The binder covers a patch of a DUF493 domain-containing protein from Deltaproteobacteria where helices lie beside β-strands, mixing aromatic and aliphatic side chains with arginines and lysines. The binder is a nanobody, numbered sequentially along its chain. Every structure and every verdict on binding here comes from prediction, with no measurement behind it.

Target sequence: MYNINGVIVANEKIRHLRYEPLRRRLNEIPYWPHRYLHKVIGKSGELFEKSIADLEVKFPNMKRTQFGKSRNGTYISITFELQADHVDEIISLWLASEEIEDCVKIL

Starting nanobody: QVQLQESGGGLVAAGGSLRLSCAASGNTFSIFIMGWYRQAPGKERELVASIYSDGTAYYADSVKGRFTISRDNAKNTVYLAMASLKPEDTAVYYCAAKEGGAGAGGRMYEEFVDYWGQGTQVTVSS

Structure prediction before any mutation:
């Protein structure tokens, strides 16, 4: 919860500010649409898989391009491709990815 | 590459306070999360606290209300203010940094930490 001039700013808006360094880097891309690769790593299991399915509903034009497992099967990685029209779509993908249960890394 | 250097450890009486610092140098632009782990003798290393570049912080239950993590982005430095220290807080404290983001709960998982400091000893006497 963040307070500005007596007004409580929603947690989602604060988290959007968290990716401003990423946004600045993405603004250097000279051409759009841009093929963006997004990778998530999580604990193998129903919570992670359900969260991934929920993410895919939010981004119906995003597709899985790679899948990996750790040697002992504890962790899985999924790489997505998003043909992004704007930097804002990529930032929205990062924000939505913060809700993934049992997620250990977002790249 | 990124290098992390801790400072501020030492010997303190129970109930006392310490402030740890960790300065990051090198190519830090992709470091979204920094934090502190600790390892007591004979125990596994455990997450103490983590913080995003925007100041959003997460704490282990064992330190909530006693420890505060903060970050000065201009100095590329993260701090751990430790108050109401107990003998069970005795450990080597390690600074940690991770490229990329975290999922629900904002946790830094140890096996996905990209950079570690050398560690600084905190000893809390009874």
């Amino acid at each position: 919860m963040y307070n500005i001039n007596g007004v409580i700013v929603a947690n989602e808006k604060i988290r959007h500010l968290r990716y401003e360094p990423l946004r600045r880097r993405l603004n250097e891309i000279p051409y759009w649409p841009h093929r963006y690769l997004h990778k998530v790593i999580g604990k193998s299991g129903e919570l992670f898989e359900k969260s991934i399915a929920d993410l895919e509903v939010k981004f119906p034009n995003m597709k899985r391009t790679q899948f990996g497992k750790s040697r002992n099967g504890t962790y899985i990685s999924i790489t997505f491709e998003l043909q992004a029209d704007h930097v804002d779509e990529i930032i929205s993908l990062w924000l939505a990815s913060e809700e993934i249960e049992d997620c250990v890394k977002i790249l | 590459q990124v290098q992390l250097q801790e400072s501020g450890g030492g010997l303190v009486a129970a109930g006392g306070s310490l402030r740890l610092s960790c300065a990051a140098s090198g190519n830090t632009f992709s470091i979204f999360i920094m934090g502190w782990y600790r390892q007591a003798p004979g125990k596994e290393r455990e997450l103490v606290a983590s913080i995003y570049s925007d100041g959003t912080a997460y704490y282990a239950d064992s330190v909530k209300g006693r420890f505060t993590i903060s970050r000065d982005n201009a100095k590329n430095t993260v701090y751990l203010a430790m108050a109401s220290l107990k003998p069970e807080d005795t450990a080597v404290y390690y600074c940690a940094a991770k490229e990329g983001g975290a999922g629900a709960g904002g946790r830094m998982y140890e096996e996905f930490v990209d950079y570690w400091g050398q560690g600084t000893q905190v000893t809390v006497s009874s």

At the start, the binder's CDR1 rests F29 on target R25 and F32 on target Y19 and W94, while its CDR2 gathers Y52, D54 and T56 around target R18. In CDR3, G101 pairs backbone to backbone with target I106, F112 lies across target I41, Y75, V104 and K105, and D114 forms a salt bridge with that lysine. All edits are to the binder.

The first variant, K98W in CDR3, outperforms the starting design in silico by a wide margin. The lysine packs against target K105, whereas the tryptophan has no steady contact, and binder F112 gains a backbone hydrogen bond to K105. Removing a positive charge beside a target lysine may be what helps. K98W is carried forward.

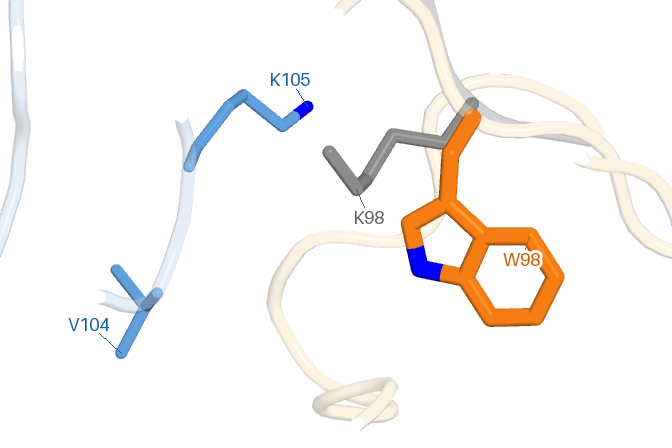
K98W beside target V104 and K105, with the old side chain gray, the new one orange and target residues blue. Only one of the repeated predictions is pictured each time, with dashes for its possible hydrogen bonds; a bond that most other predictions lack is treated as absent in the text.

T56A in CDR2 performs about as well as the best design so far. The threonine's hydrogen bond to target R18 gives way to a faint touch, and binder F32 picks up target L22. That hydrogen bond appears dispensable, but the edit is not kept.

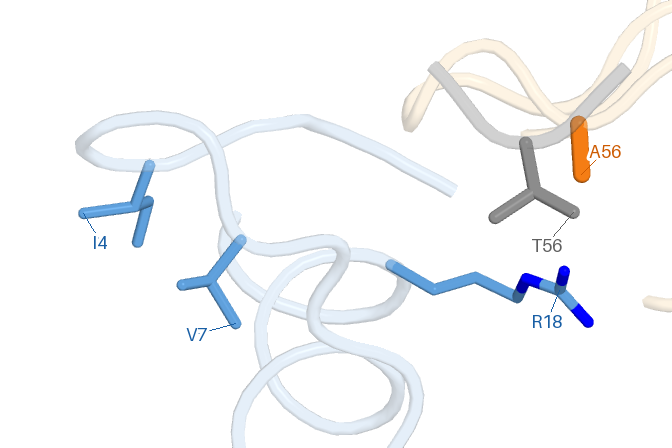
T56A with target I4, V7 and R18.

With F29S, D54W and G101Y together, the variant underperforms badly in silico and is dropped. The original residues provide packing on target R25, a salt bridge to R18 and backbone pairing with I106, respectively. No reliable pose emerges to show what replaces them.

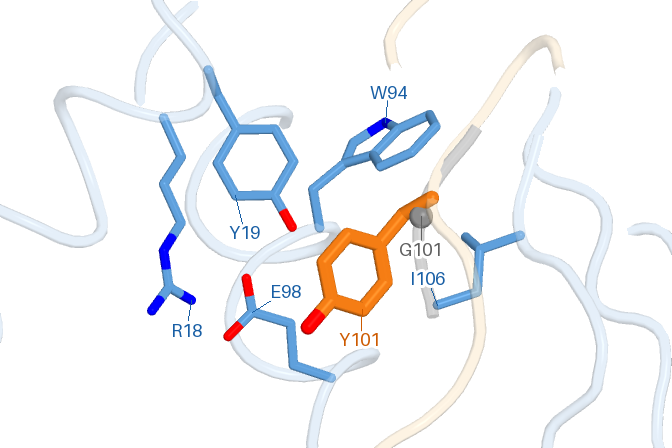
G101Y with target R18, Y19, W94, E98 and I106.

D54W and G101Y, with F29 left alone, also greatly underperform the best design so far. The placement is again uncertain, so the loss does not require F29S, though the two remaining edits cannot be told apart.

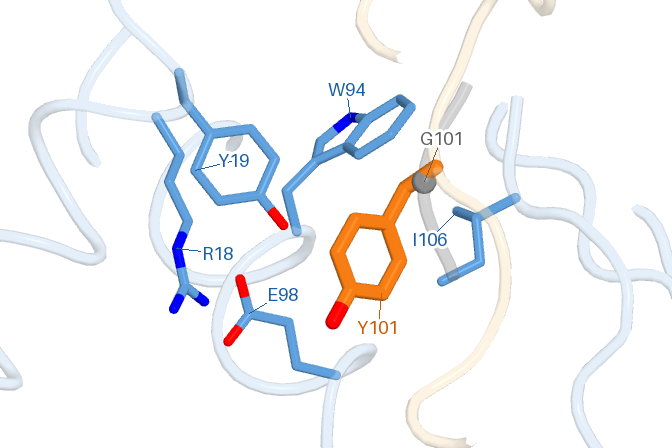
G101Y among target R18, Y19, W94, E98 and I106.

Y109P in CDR3 leaves computed performance essentially level. The tyrosine lies against target K43 and V104, and the proline against Y75 and V104, suggesting that a small nonpolar ring can serve here too. The tyrosine stays.

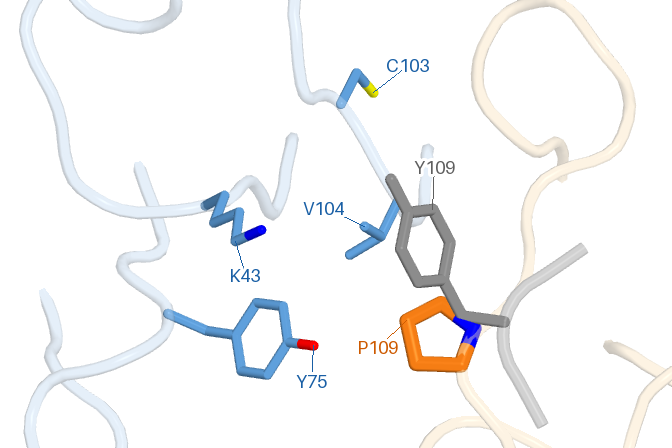
Y109P with target K43, Y75, C103 and V104.

G55D in CDR2 makes no appreciable difference in silico and is not adopted. Neither glycine nor aspartate holds a steady target contact, so the added charge probably has little to act on.

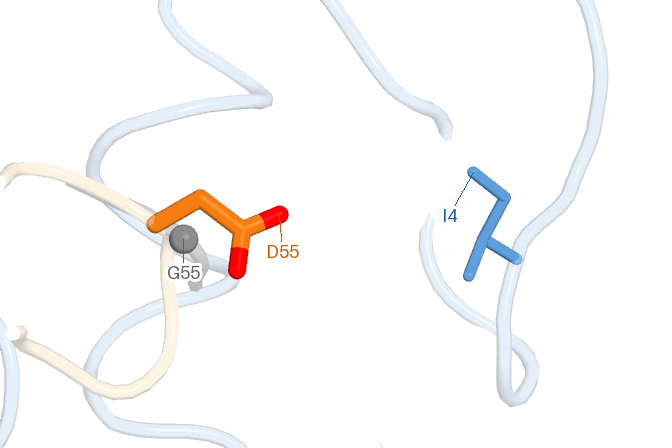
G55D and target I4.

Pairing W98Q with G101Y yields a variant that heavily underperforms in silico. Binder W98 has no steady contact to lose, while G101 supplies the backbone bond to target I106. With no trustworthy pose, the contacts cannot explain the drop, and the pair is set aside.

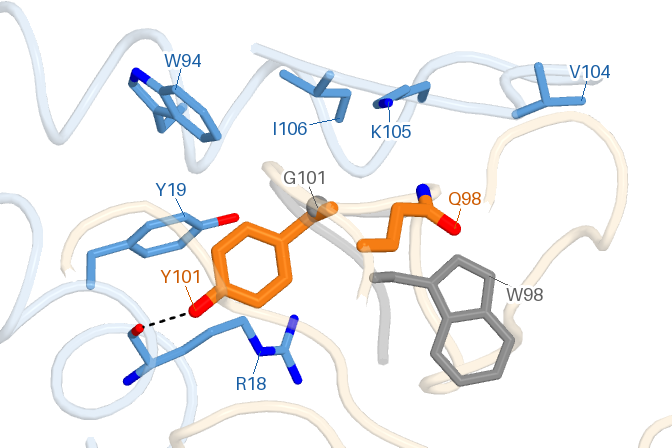
W98Q and G101Y with target R18, Y19, W94, V104, K105 and I106.

E111Y plus F112I underperforms the best design so far by a long way. Binder E111 hydrogen-bonds to target Y75, and F112 spreads over the hydrophobic face of the strands. The variant has no dependable pose. A branched isoleucine may cover that face less well than a flat ring, but the lost glutamate could matter too.

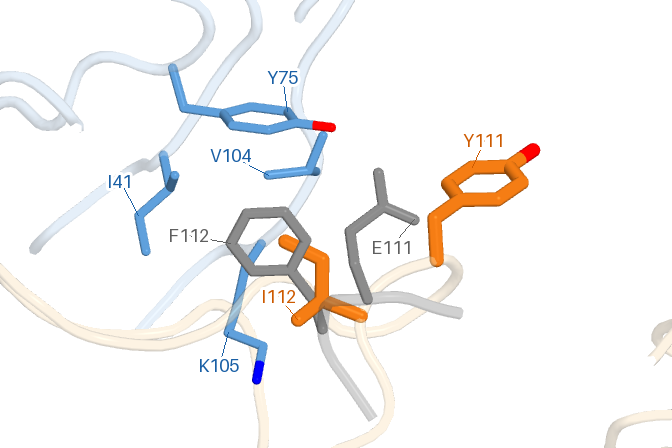
E111Y and F112I, laid onto the earlier design's pose, with target I41, Y75, V104 and K105.

The combination of F32Y, D54W and G101Y sharply underperforms in silico. It alters the ring on target Y19 and W94 along with the residues that meet R18 and I106. The prediction cannot place this variant with confidence, leaving the cause open, and it is discarded.

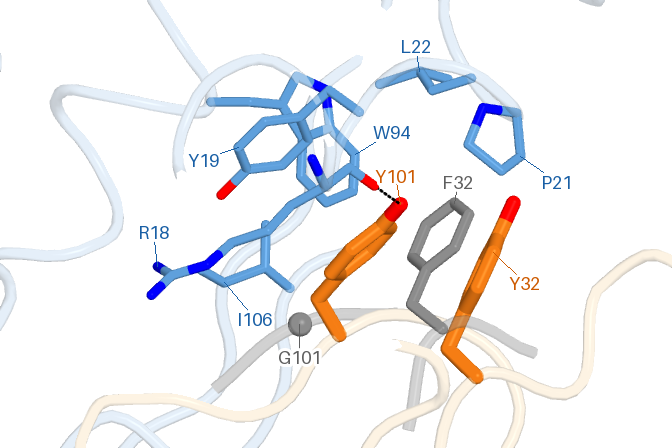
F32Y and G101Y with target R18, Y19, P21, L22, W94 and I106.

F29R with Y109R comes out roughly even with the best design so far. Binder R29 still packs on target R25, now with like charges close together. Binder R109 leaves target K43 and V104 to pack on and hydrogen-bond with Y75, and binder F32 adds target P21 and L22. Gains and costs may cancel, and neither edit is retained.

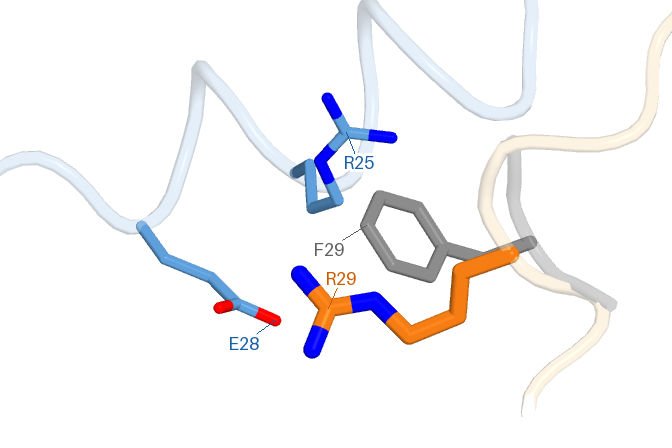
F29R near target R25 and E28.

E99L, Y109H and F112M, all in CDR3, together underperform severely in silico. Binder E99 only grazes target K105 and L107, whereas Y109 and F112 both lie on V104. No credible pose results. Since position 109 accepts other residues, losing the F112 ring is a plausible but unisolated cause.

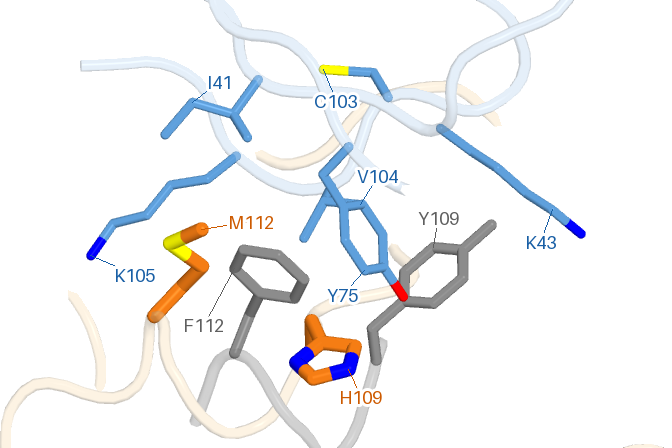
Y109H and F112M with target I41, K43, Y75, C103, V104 and K105.

A variant carrying G101K, F112I and D114E likewise underperforms greatly in silico, with no settled pose. It changes the backbone partner of target I106, the ring on the strands and the salt bridge to K105 all at once. A new lysine near K105 could be unwelcome, but no single edit can be blamed.

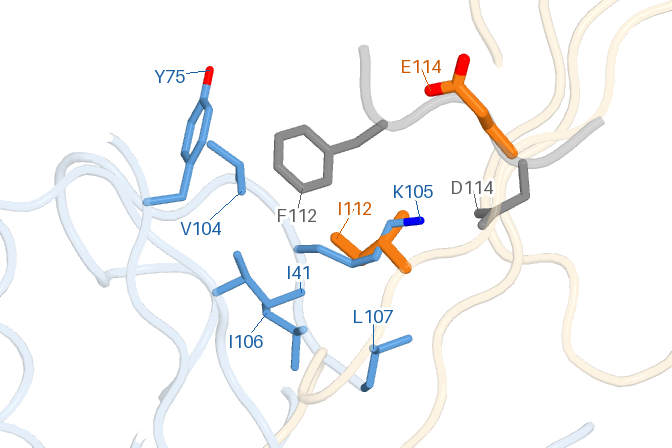
F112I and D114E, laid onto the earlier design's pose, with target I41, Y75, V104, K105, I106 and L107.

D54W together with W98Q outperforms the best design so far in silico. Binder W54 trades the salt bridge to target R18 for packing on R18 and Y19, and binder Y52, S53 and T56 lose their hold on R18. Binder Q98 hydrogen-bonds to the backbone of target V104, and binder Y109 to target K43. An indole suits arginine and aromatic neighbours, while glutamine offers an uncharged hydrogen bond, so either could contribute. Both are carried forward.

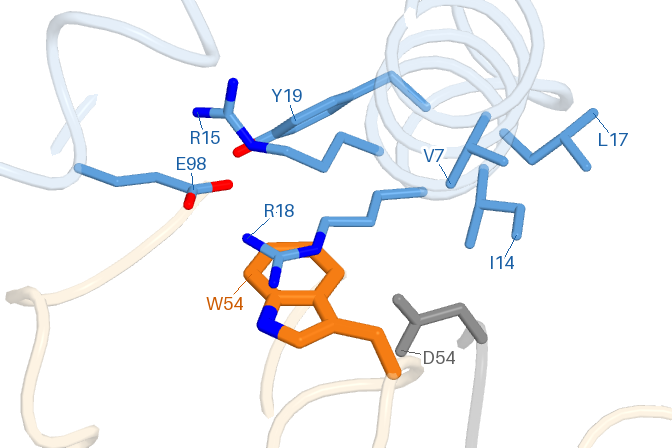
D54W with target V7, I14, R15, L17, R18, Y19 and E98.

On its own, A102W in CDR3 drastically underperforms the new best design in silico. The alanine lightly brushes target C103 through I106, and with tryptophan the pose becomes uncertain. There is probably no room for a bulky ring so close to the strand, and alanine stays.

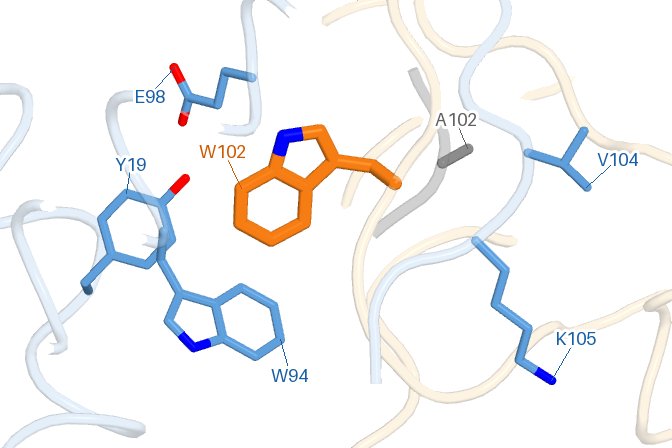
A102W with target Y19, W94, E98, V104 and K105.

F29L, F32Y and G101Y jointly outperform the best design so far in silico, and all three are kept. Binder L29 leaves target R25 and only skims P21 and R24, while binder Y32 holds target Y19 and W94 but releases L22. Binder Y101 preserves the backbone bond to target I106 and adds packing on W94, E98, C103 and I106, plausibly filling space between helix and strand. Every earlier variant with G101Y fares poorly, so its effect seems to depend on the other residues present.

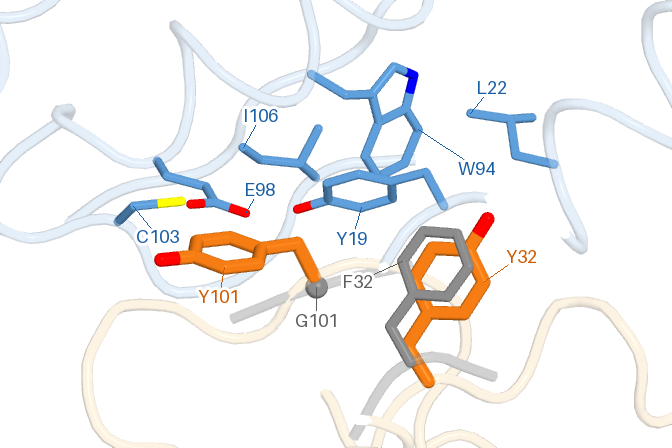
F32Y and G101Y with target Y19, L22, W94, E98, C103 and I106.

S53W with W54Y in CDR2 underperforms in silico and is not taken up. Where the serine hardly reaches target R18, W53 bonds to its backbone and packs on Y19, but binder Y54 keeps only R18. Binder Y32 loses target Y19 and W94 as binder I31 settles on L22 and W94. The new tryptophan may displace a better arrangement of rings.

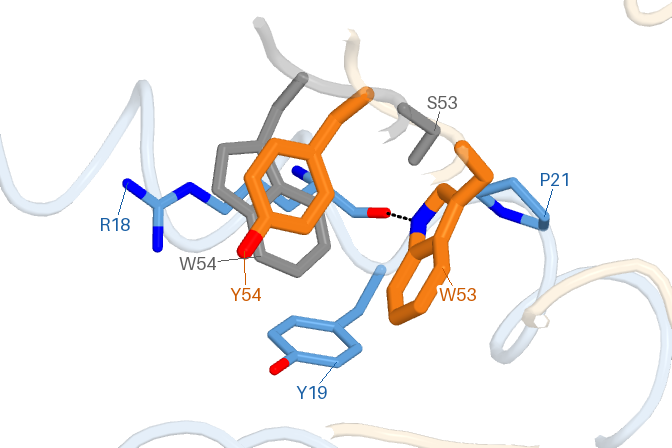
S53W and W54Y with target R18, Y19 and P21.

S30A and Y101I together underperform the best design so far. Binder position 30 has no steady contact either way. Isoleucine at 101 retains the backbone bond and the packing on target W94, E98 and I106, but exchanges C103 for Y19. It may fill the space less well than tyrosine, although S30A is not tested separately. Neither is kept.

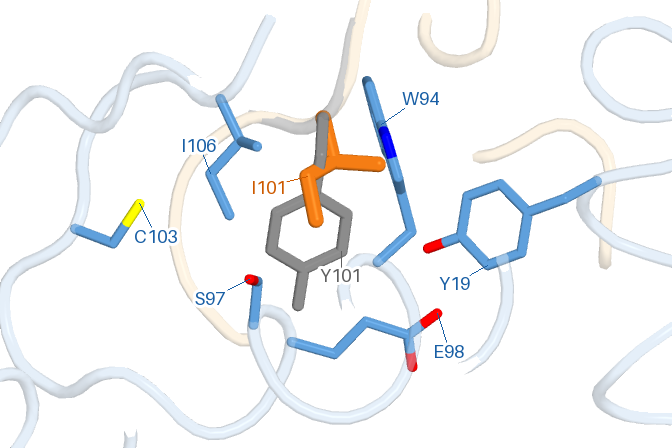
Y101I with target Y19, W94, S97, E98, C103 and I106.

The best design overall carries F29L, F32Y, D54W, K98Q and G101Y. It far outperforms the start in silico, with a confidently predicted interface.

Final nanobody: QVQLQESGGGLVAAGGSLRLSCAASGNTLSIYIMGWYRQAPGKERELVASIYSWGTAYYADSVKGRFTISRDNAKNTVYLAMASLKPEDTAVYYCAAQEGYAGAGGRMYEEFVDYWGQGTQVTVSS

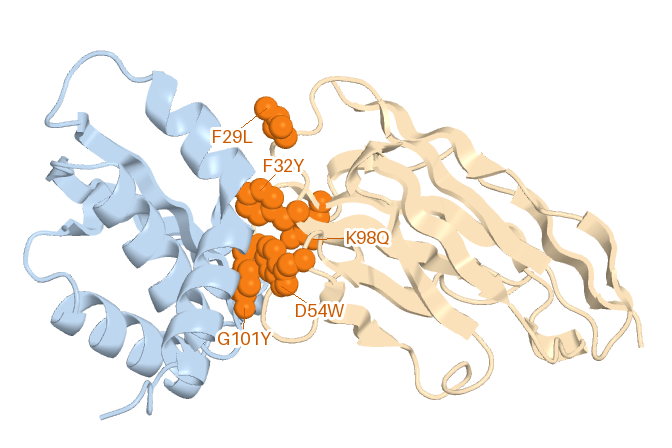
The final complex, with the target pale blue, the binder pale orange and side chains that differ from the start as orange spheres.

Against this target, the predictions favor aromatic rings on the helices: binder Y32 on target Y19 and W94, and binder W54 on target R18 and Y19. They favor tyrosine at binder 101, reaching target W94 and E98 while its backbone pairs with I106, though only in the company of the other retained edits.

Along the strands, the preferred design keeps binder F112 over target I41, Y75, V104 and K105, with binder D114 pairing with that lysine and binder E111 against target Y75. Binder 98 does better uncharged, with glutamine able to bond to the backbone of target V104. Binder positions 29, 55, 56 and 109 appear tolerant.

The predictions argue against lysine at binder 98 and bulk at 102. Less firmly, because these edits never come alone, they discourage replacing F112 or moving the CDR2 tryptophan from 54 to 53.